# Mutating an antibody Fv against ribosome-binding factor A

## The starting design

The target is ribosome-binding factor A from Cardinium, and the binder is an antibody Fv. All structures and binding effects here are model predictions, and experiments might show something different.

Target sequence: MVQATHAIKIKQMAKLVQRELGILFLIETARLFGGAVISVTTVDLSSDLSLAKVYLSFSLNEEQATLLQKIDGHKSTMRRLLGKRVAGKMHKIPNLKFIIDRSVMQGARVTALIDQLEAD

Starting Fv: VH: QVQLQESGAEVMKPGASVKISCKATGYTFTFDYSEWMKQRPGGGLEYIGEINISEGETYYNEKFKGKATFTADTSSNTAYMQLSSLTSEDSAVYYCARGKGGPEYWGQGTTLTVSS VL: DIELTQSPATLSVTPGDSVSLSCRASQSVYRRLHWYQQKSHEPPRLLIKYASTLASGIPSRFSGSGSGTDFTLSINSVETEDFGMYFCGQDISDPTTFGGGTKLEIK

This is the structural model for those sequences.
């Protein structure tokens, strides 16, 4: 019971981190990321709140490693701004690890193929 | 009750440096940023930057890079701002502030006068 | 930097009047717009956080509204202790910025 309640809280905080980082990427894209469209697809938050694995989807398939490197270069800025947004809701602000979400790109390709087939 | 106590007023000559302190009592949180603002007479507020008291991470407004330097003493819950190479443009009241996600509690202000 | 433009610069009223102060942002700050009061020879005091949430200890005659780029601070039935400067501030993005202020003065 206590461990299940803890797992529910971790999932709720992971959703909070996902939403707030998504907003931050939207706000900061022109200033920090060259106007790139960056989506946070999921957040895997450790149980002690020390680390958040942040899975990202980019609208463009090319130069993703370069964009990820740019995002990593602003990791501490993103963590600080996240902390300000979630202050009072989380007792600890996790370190961020940004990871490209390959599954979303596969899903988008399948959807586009289905749409093309239906048009024919 | 939360209180922020800044160090006393300073009168300085051009080219000197000054260190303003801001001690918080009745307030501690993990993501506890000490923020700093400048207000010239009859003027609005300018944000200088911030320091995380417990982790030491800093942010400086580009306008104040090279002018201001933040440090903190976690054990005494005190933030410091050093202003270097003072000019008359640095004459102002300086505020520290703290709060969850923004400046909620403000110090009393430190008046700095730079004159020859 | 996100610019905050406050209007009017000065508002002269009689105690008992109701007033509205405007703050306009140069780009969306969502709801991360805060209002501060500063009386003569005092530090600023937080009035409204997150566009519309009343800060602790602030009288209910103060209220805030708006989101995105257009924000309003309203004072219903101004009292003598309300005269002073009012600033808006945003902390959505670096650097934090403040409006130029509205002076509320006795007519």

Binder residues carry H: for the heavy chain or L: for the light chain, and target residues have no prefix. Numbering is sequential along each chain and follows no antibody scheme.

The Fv sits on a largely basic surface of helices and an adjoining loop. In CDR-H1, H:T30 hydrogen-bonds to the backbone of H91, H:F31 packs against H91, K92 and I93, and H:Y33 rests on R80. From CDR-H2, H:E50 forms salt bridges with R80 and K84, H:E55 pairs with R79, and H:Y59 lies against R80.

On the light chain, L:Y30 and L:I92 contact I27, L:S93 hydrogen-bonds to E28, and L:D94 pairs with R31 and R80. L:R32 lies against R85 despite their like charges. This design is the current lead as we begin.

## H:N52L/H:E55D/H:G102Y/L:S93Q

H:N52 in CDR-H2 and H:G102 in CDR-H3 have no lasting contact with the target. H:E55 pairs with R79, and L:S93 in CDR-L3 bonds to E28.

Together, the mutations are predicted to strengthen binding, and this mutant becomes the current lead. L:Q93 hydrogen-bonds to the backbone of I27 and packs against R31. H:D55 keeps the salt bridge, H:L52 grazes I93, and H:Y102 makes no steady contact. Nearby, H:Y33 trades its packing on R80 for contact with G83 and hydrogen bonds to the backbone of R80 and K84, while L:Y30 loosens from I27. The new backbone bonds may help, but no single mutation can take the credit.

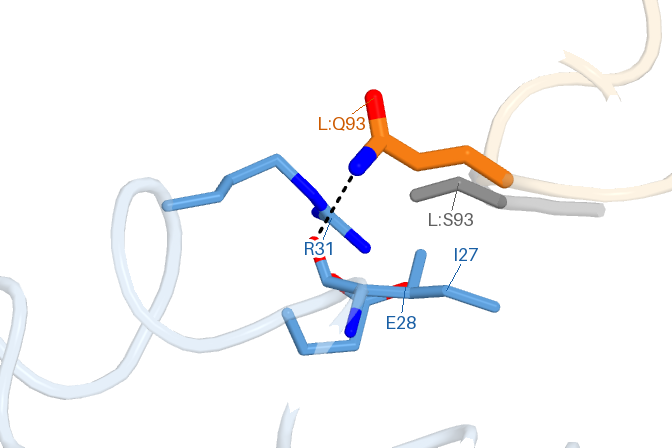
L:S93Q with I27, E28 and R31, showing the old side chain in gray, the new one in orange and target residues in blue. Only one of the repeated predictions is pictured each time, with dashes for its possible hydrogen bonds; a bond that most other predictions lack is treated as absent in the text.

## H:G101P

H:G101, in CDR-H3, only brushes K84. With proline there, the modelled interaction gets much weaker, so the glycine stays.

The proline lightly touches K84 and R85, and K84 gains a salt bridge with H:E35 and a hydrogen bond with H:Y47. These contacts do not explain the loss. One possibility is that the loop needs a backbone shape that glycine allows and proline's ring forbids.

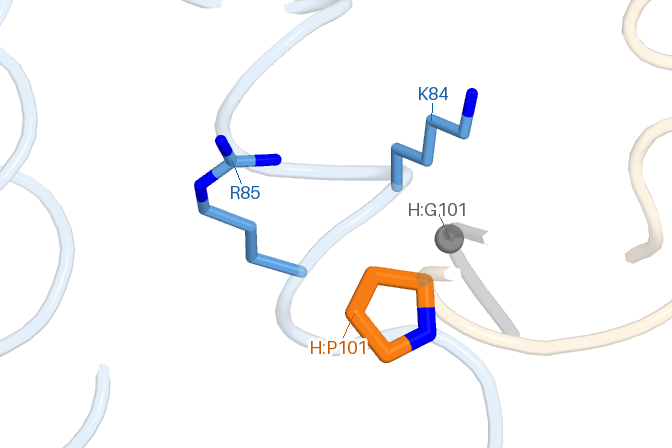
H:G101P with K84 and R85, with the old binder laid onto the new pose.

## H:S54G

H:S54 lies in CDR-H2 and has no steady partner on the target. Removing its side chain is predicted to be beneficial, and the mutation joins the current lead.

The glycine makes no steady contact either, and H:E50 loses some packing against K84. Glycine may ease the turn of the loop, although the contacts offer no explanation.

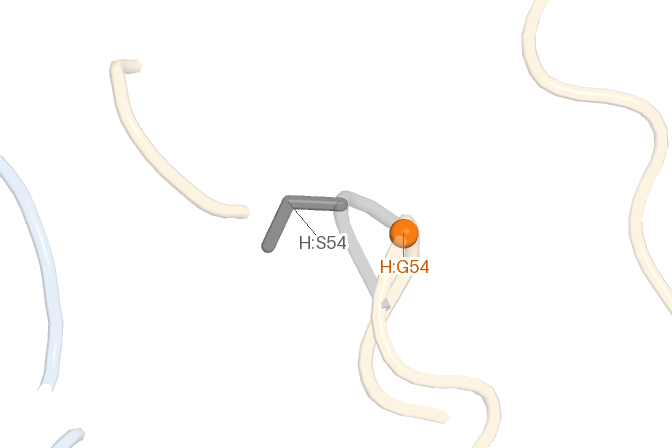
H:S54G, with no target residue close enough to be drawn.

## H:Y33F/H:D55E/H:E57L/L:Q93S

H:Y33 bonds to the backbone of R80 and K84 and packs against G83 and K84. In CDR-H2, H:D55 pairs with R79 and H:E57 skims S76. L:Q93 engages I27 and R31.

The combination is predicted to be neutral and is not kept. H:F33 retains the packing but, lacking a hydroxyl, loses the hydrogen bonds. H:L57 settles against R79 and R80, H:E55 holds the salt bridge, and L:S93 returns to E28. Gains and losses may be cancelling, so the individual mutations need not be neutral.

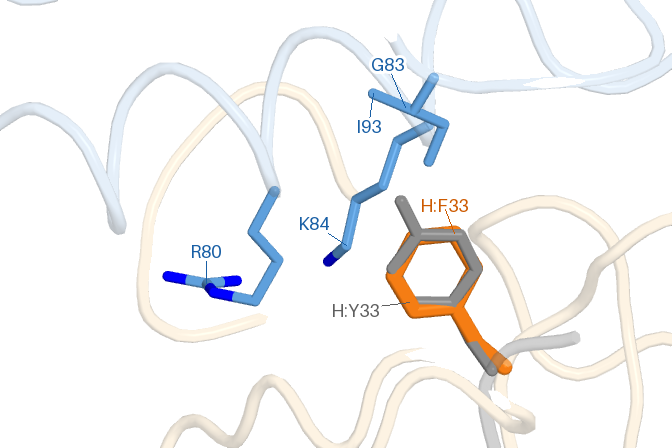
H:Y33F with R80, G83, K84 and I93.

## H:D55E/H:K100N/L:Y30S/L:Q93S

H:K100 in CDR-H3 rests against A87, and L:Y30 in CDR-L1 grazes L26 and I27. As before, H:D55 pairs with R79 and L:Q93 contacts I27 and R31.

Predicted binding hardly changes, and the current lead stands. H:E55 and H:N100 preserve their predecessors' contacts, L:S30 has no steady partner, and L:S93 only brushes I27 and E28. H:E57 gains a salt bridge to R79, while H:L52 loses its packing on I93. These positions seem fairly tolerant, at least in combination.

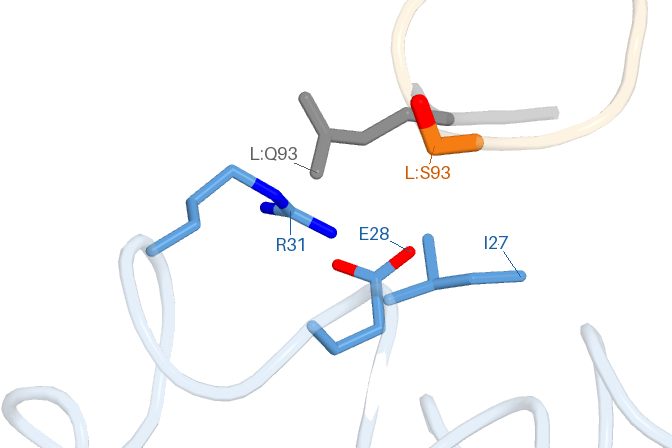
L:Q93S with I27, E28 and R31.

## H:F31Y

In the current lead, H:F31 nestles among G83, V86, A87, H91, K92 and I93, where a helix gives way to the loop. Adding a hydroxyl to its ring is predicted to be strongly deleterious, and the mutant is set aside.

The tyrosine keeps only the packing against H91, and H:L52 comes off I93. A new salt bridge from H:E57 to R79 does not compensate. The pocket probably has no room or suitable partner for the hydroxyl, which would displace the whole ring.

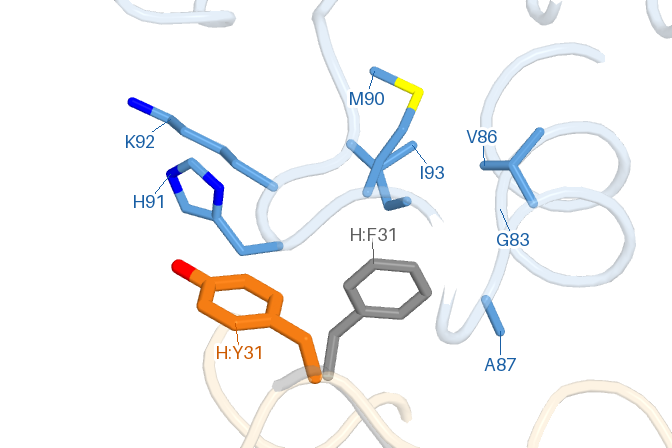
H:F31Y with the G83, V86, A87 and M90 to I93 region.

## L:Y30F

L:Y30 makes only glancing contact with L26 and I27. Removing its hydroxyl is predicted to be harmless but brings no gain, so the tyrosine remains.

The phenylalanine packs against I27, a reasonable nonpolar pairing. Since serine was also tolerated in a combined mutant, this position probably contributes little.

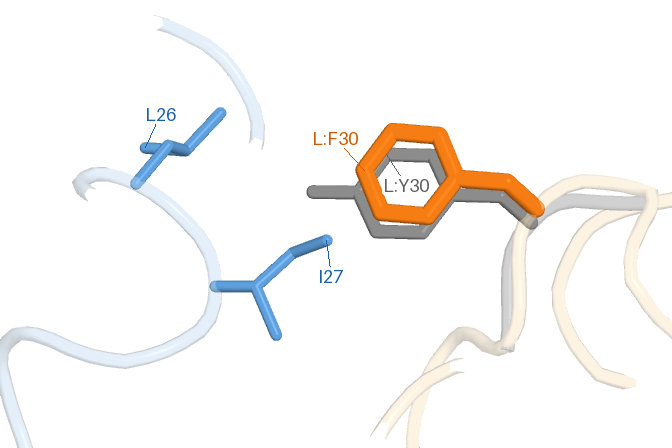
L:Y30F with L26 and I27.

## H:L52V/H:D55N/H:G101Y/L:Y30W

H:L52 packs against I93, and H:D55 pairs with R79. H:G101 lightly touches K84, as L:Y30 does L26 and I27.

This set is predicted to diminish binding sharply and is dropped. The mutant has no reliable modelled pose, so its contacts cannot be read. Asparagine removes the charge facing R79, and tyrosine may crowd a spot where proline also fared poorly, but the blame cannot be assigned.

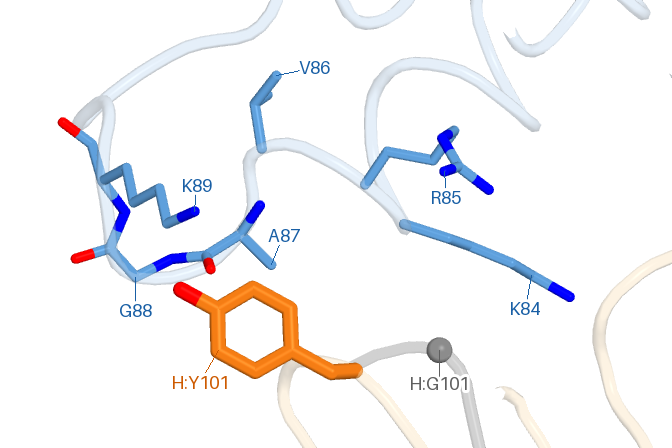
H:G101Y with K84 through K89, with the mutant laid onto the earlier design's pose.

## H:F31N

Here a small polar amide replaces the ring that packs against G83, V86, A87 and H91 through I93. The change is predicted to weaken binding greatly, so H:F31 stays.

The asparagine hydrogen-bonds to the backbone of M90 and H91 and still touches H91, K92 and I93. However, the packing against G83, V86 and A87 is gone, and H:L52 again leaves I93. New hydrogen bonds apparently cannot replace a well-fitted nonpolar surface.

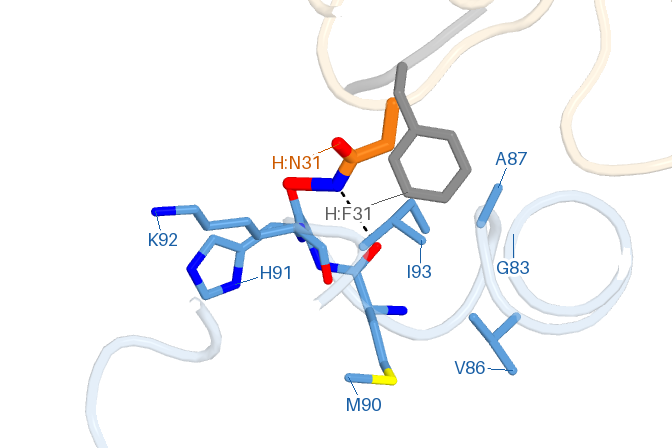
H:F31N with the G83, V86, A87 and M90 to I93 region.

## L:D94Y

L:D94, in CDR-L3, forms a salt bridge with R80. Tyrosine here is predicted to be harmful and is not carried forward.

The ring packs against R80, L81 and K84, and the residue's backbone bonds to R31. Despite further gains at R79 and K84, R80 loses its salt bridges to both this position and H:E50, and L:Q93 loses its bond to I27. Leaving the arginine without its acidic partners probably costs more than the packing returns.

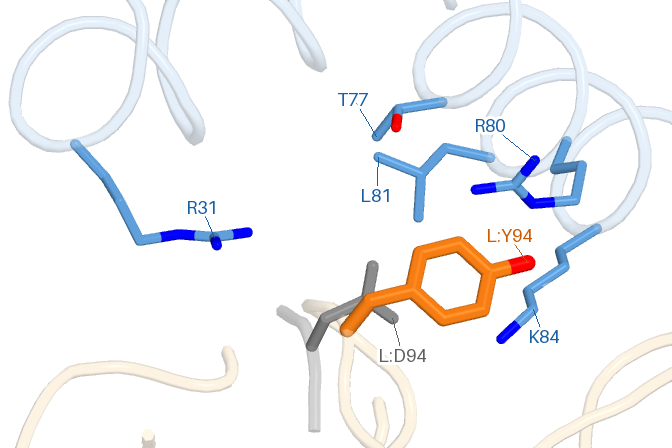
L:D94Y with R31, T77, R80, L81 and K84.

## H:E57L

H:E57 just skims S76 in the current lead. Leucine, now introduced alone, is predicted to boost binding, and this mutant becomes the current lead.

H:L57 packs against R80. An arginine has a hydrocarbon stalk beneath its charged tip, and with acids already pairing with that tip, nonpolar cover may be worth more than another charge. The gain also suggests that the other mutations masked this benefit in the earlier combination.

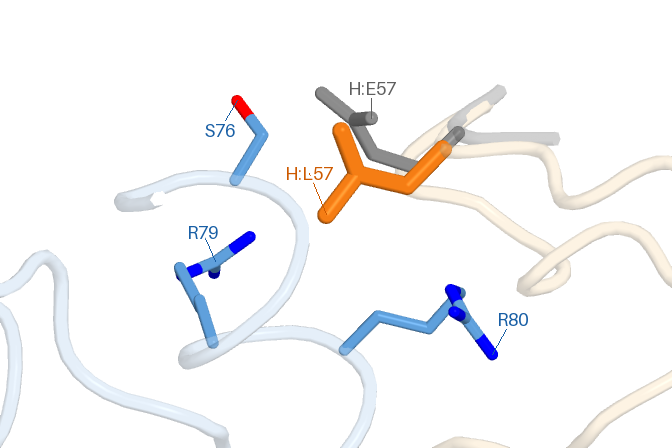
H:E57L with S76, R79 and R80.

## L:I92F

L:I92, in CDR-L3, lies against I27. With phenylalanine, the modelled interaction stays about the same, and the isoleucine is retained.

The ring also packs against I27, while H:F31 loses contact with V86. Either nonpolar side chain seems adequate, with no evident reward for extra bulk.

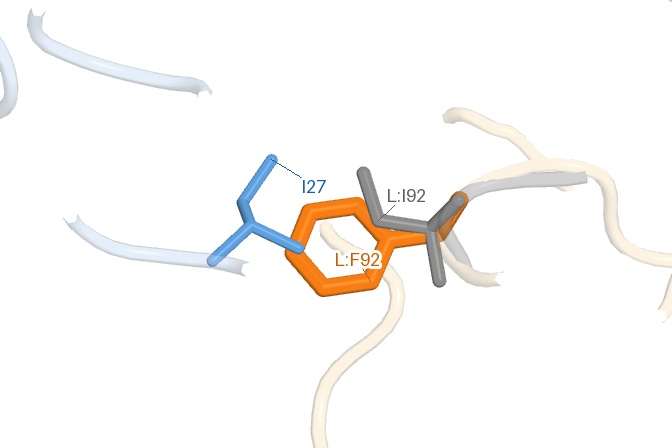
L:I92F with I27, with the old binder laid onto the new pose.

## H:Y33D

H:Y33 packs against G83 and K84 and bonds to the backbone of R80 and K84. Aspartate is predicted to be very harmful, leaving the current lead in place.

No dependable pose emerges. An acid might seem suited to these basic neighbours, but aspartate is probably too short to replace the tyrosine's contacts. Phenylalanine was tolerated in a combined mutant, which points to the ring as the more important feature.

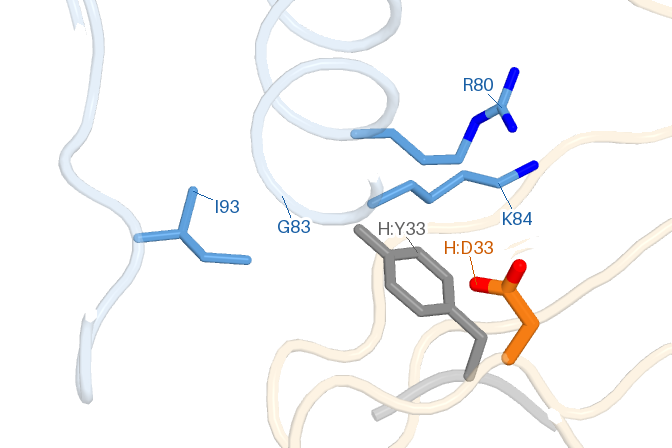
H:Y33D with R80, G83, K84 and I93.

## H:F31S

Serine removes the ring that H:F31 sets between G83, V86, A87 and the H91 to I93 stretch. The modelled interaction gets weaker, and the phenylalanine is kept.

H:S31 merely brushes H91, and H:T30 loses its packing there. Like tyrosine and asparagine, serine gives up G83, V86 and A87, which is the likely common cause. The contacts do not explain why its penalty is smaller.

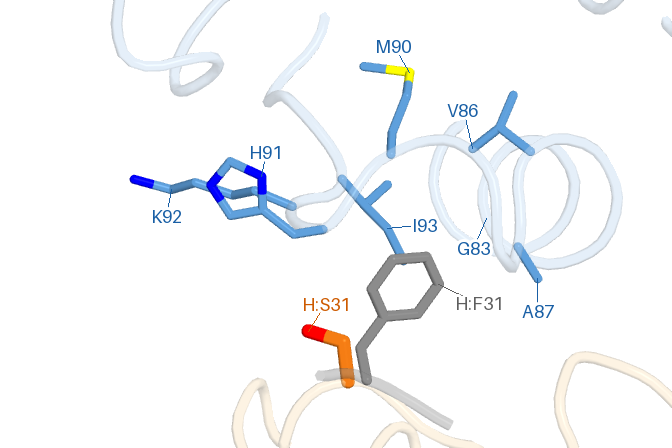
H:F31S with the G83, V86, A87 and M90 to I93 region.

## The final design

The best design carries H:N52L/H:S54G/H:E55D/H:E57L/H:G102Y/L:S93Q. It is predicted to bind far more strongly than the starting Fv, and its interface is modelled with confidence.

Final Fv: VH: QVQLQESGAEVMKPGASVKISCKATGYTFTFDYSEWMKQRPGGGLEYIGEILIGDGLTYYNEKFKGKATFTADTSSNTAYMQLSSLTSEDSAVYYCARGKGYPEYWGQGTTLTVSS VL: DIELTQSPATLSVTPGDSVSLSCRASQSVYRRLHWYQQKSHEPPRLLIKYASTLASGIPSRFSGSGSGTDFTLSINSVETEDFGMYFCGQDIQDPTTFGGGTKLEIK

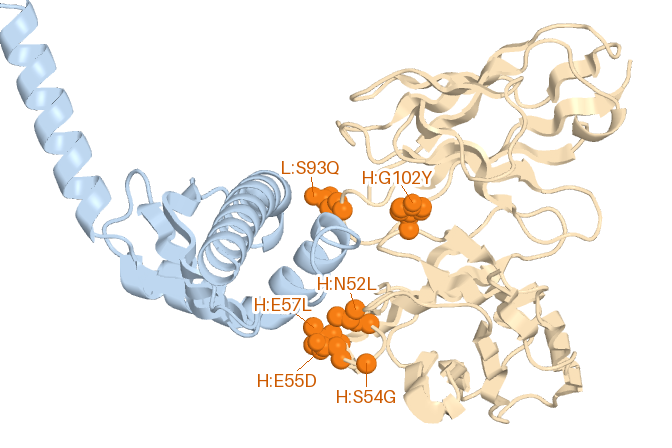
The whole final complex, with the target in pale blue, the binder in pale orange and side chains that differ from the start as orange spheres.

## What this target wants from a binder

The predictions favor an interface built around CDR-H1. H:F31 supplies a nonpolar ring for the pocket lined by V86, A87 and I93, and H:Y33 lays another against G83 and K84, with a hydroxyl that reaches the target backbone.

Around this core, they favor acids at H:E50, H:D55 and L:D94 to pair with R79, R80 and K84, together with nonpolar cover for R80 from H:L57. Glycine is preferred at H:G54 and H:G101, possibly for loop shape. The light-chain contacts near I27 look more forgiving.

The changes to avoid, by these predictions, are a polar group at H:F31, even a single added hydroxyl, a short acid at H:Y33, proline at H:G101, and trading the charge of L:D94 for aromatic bulk.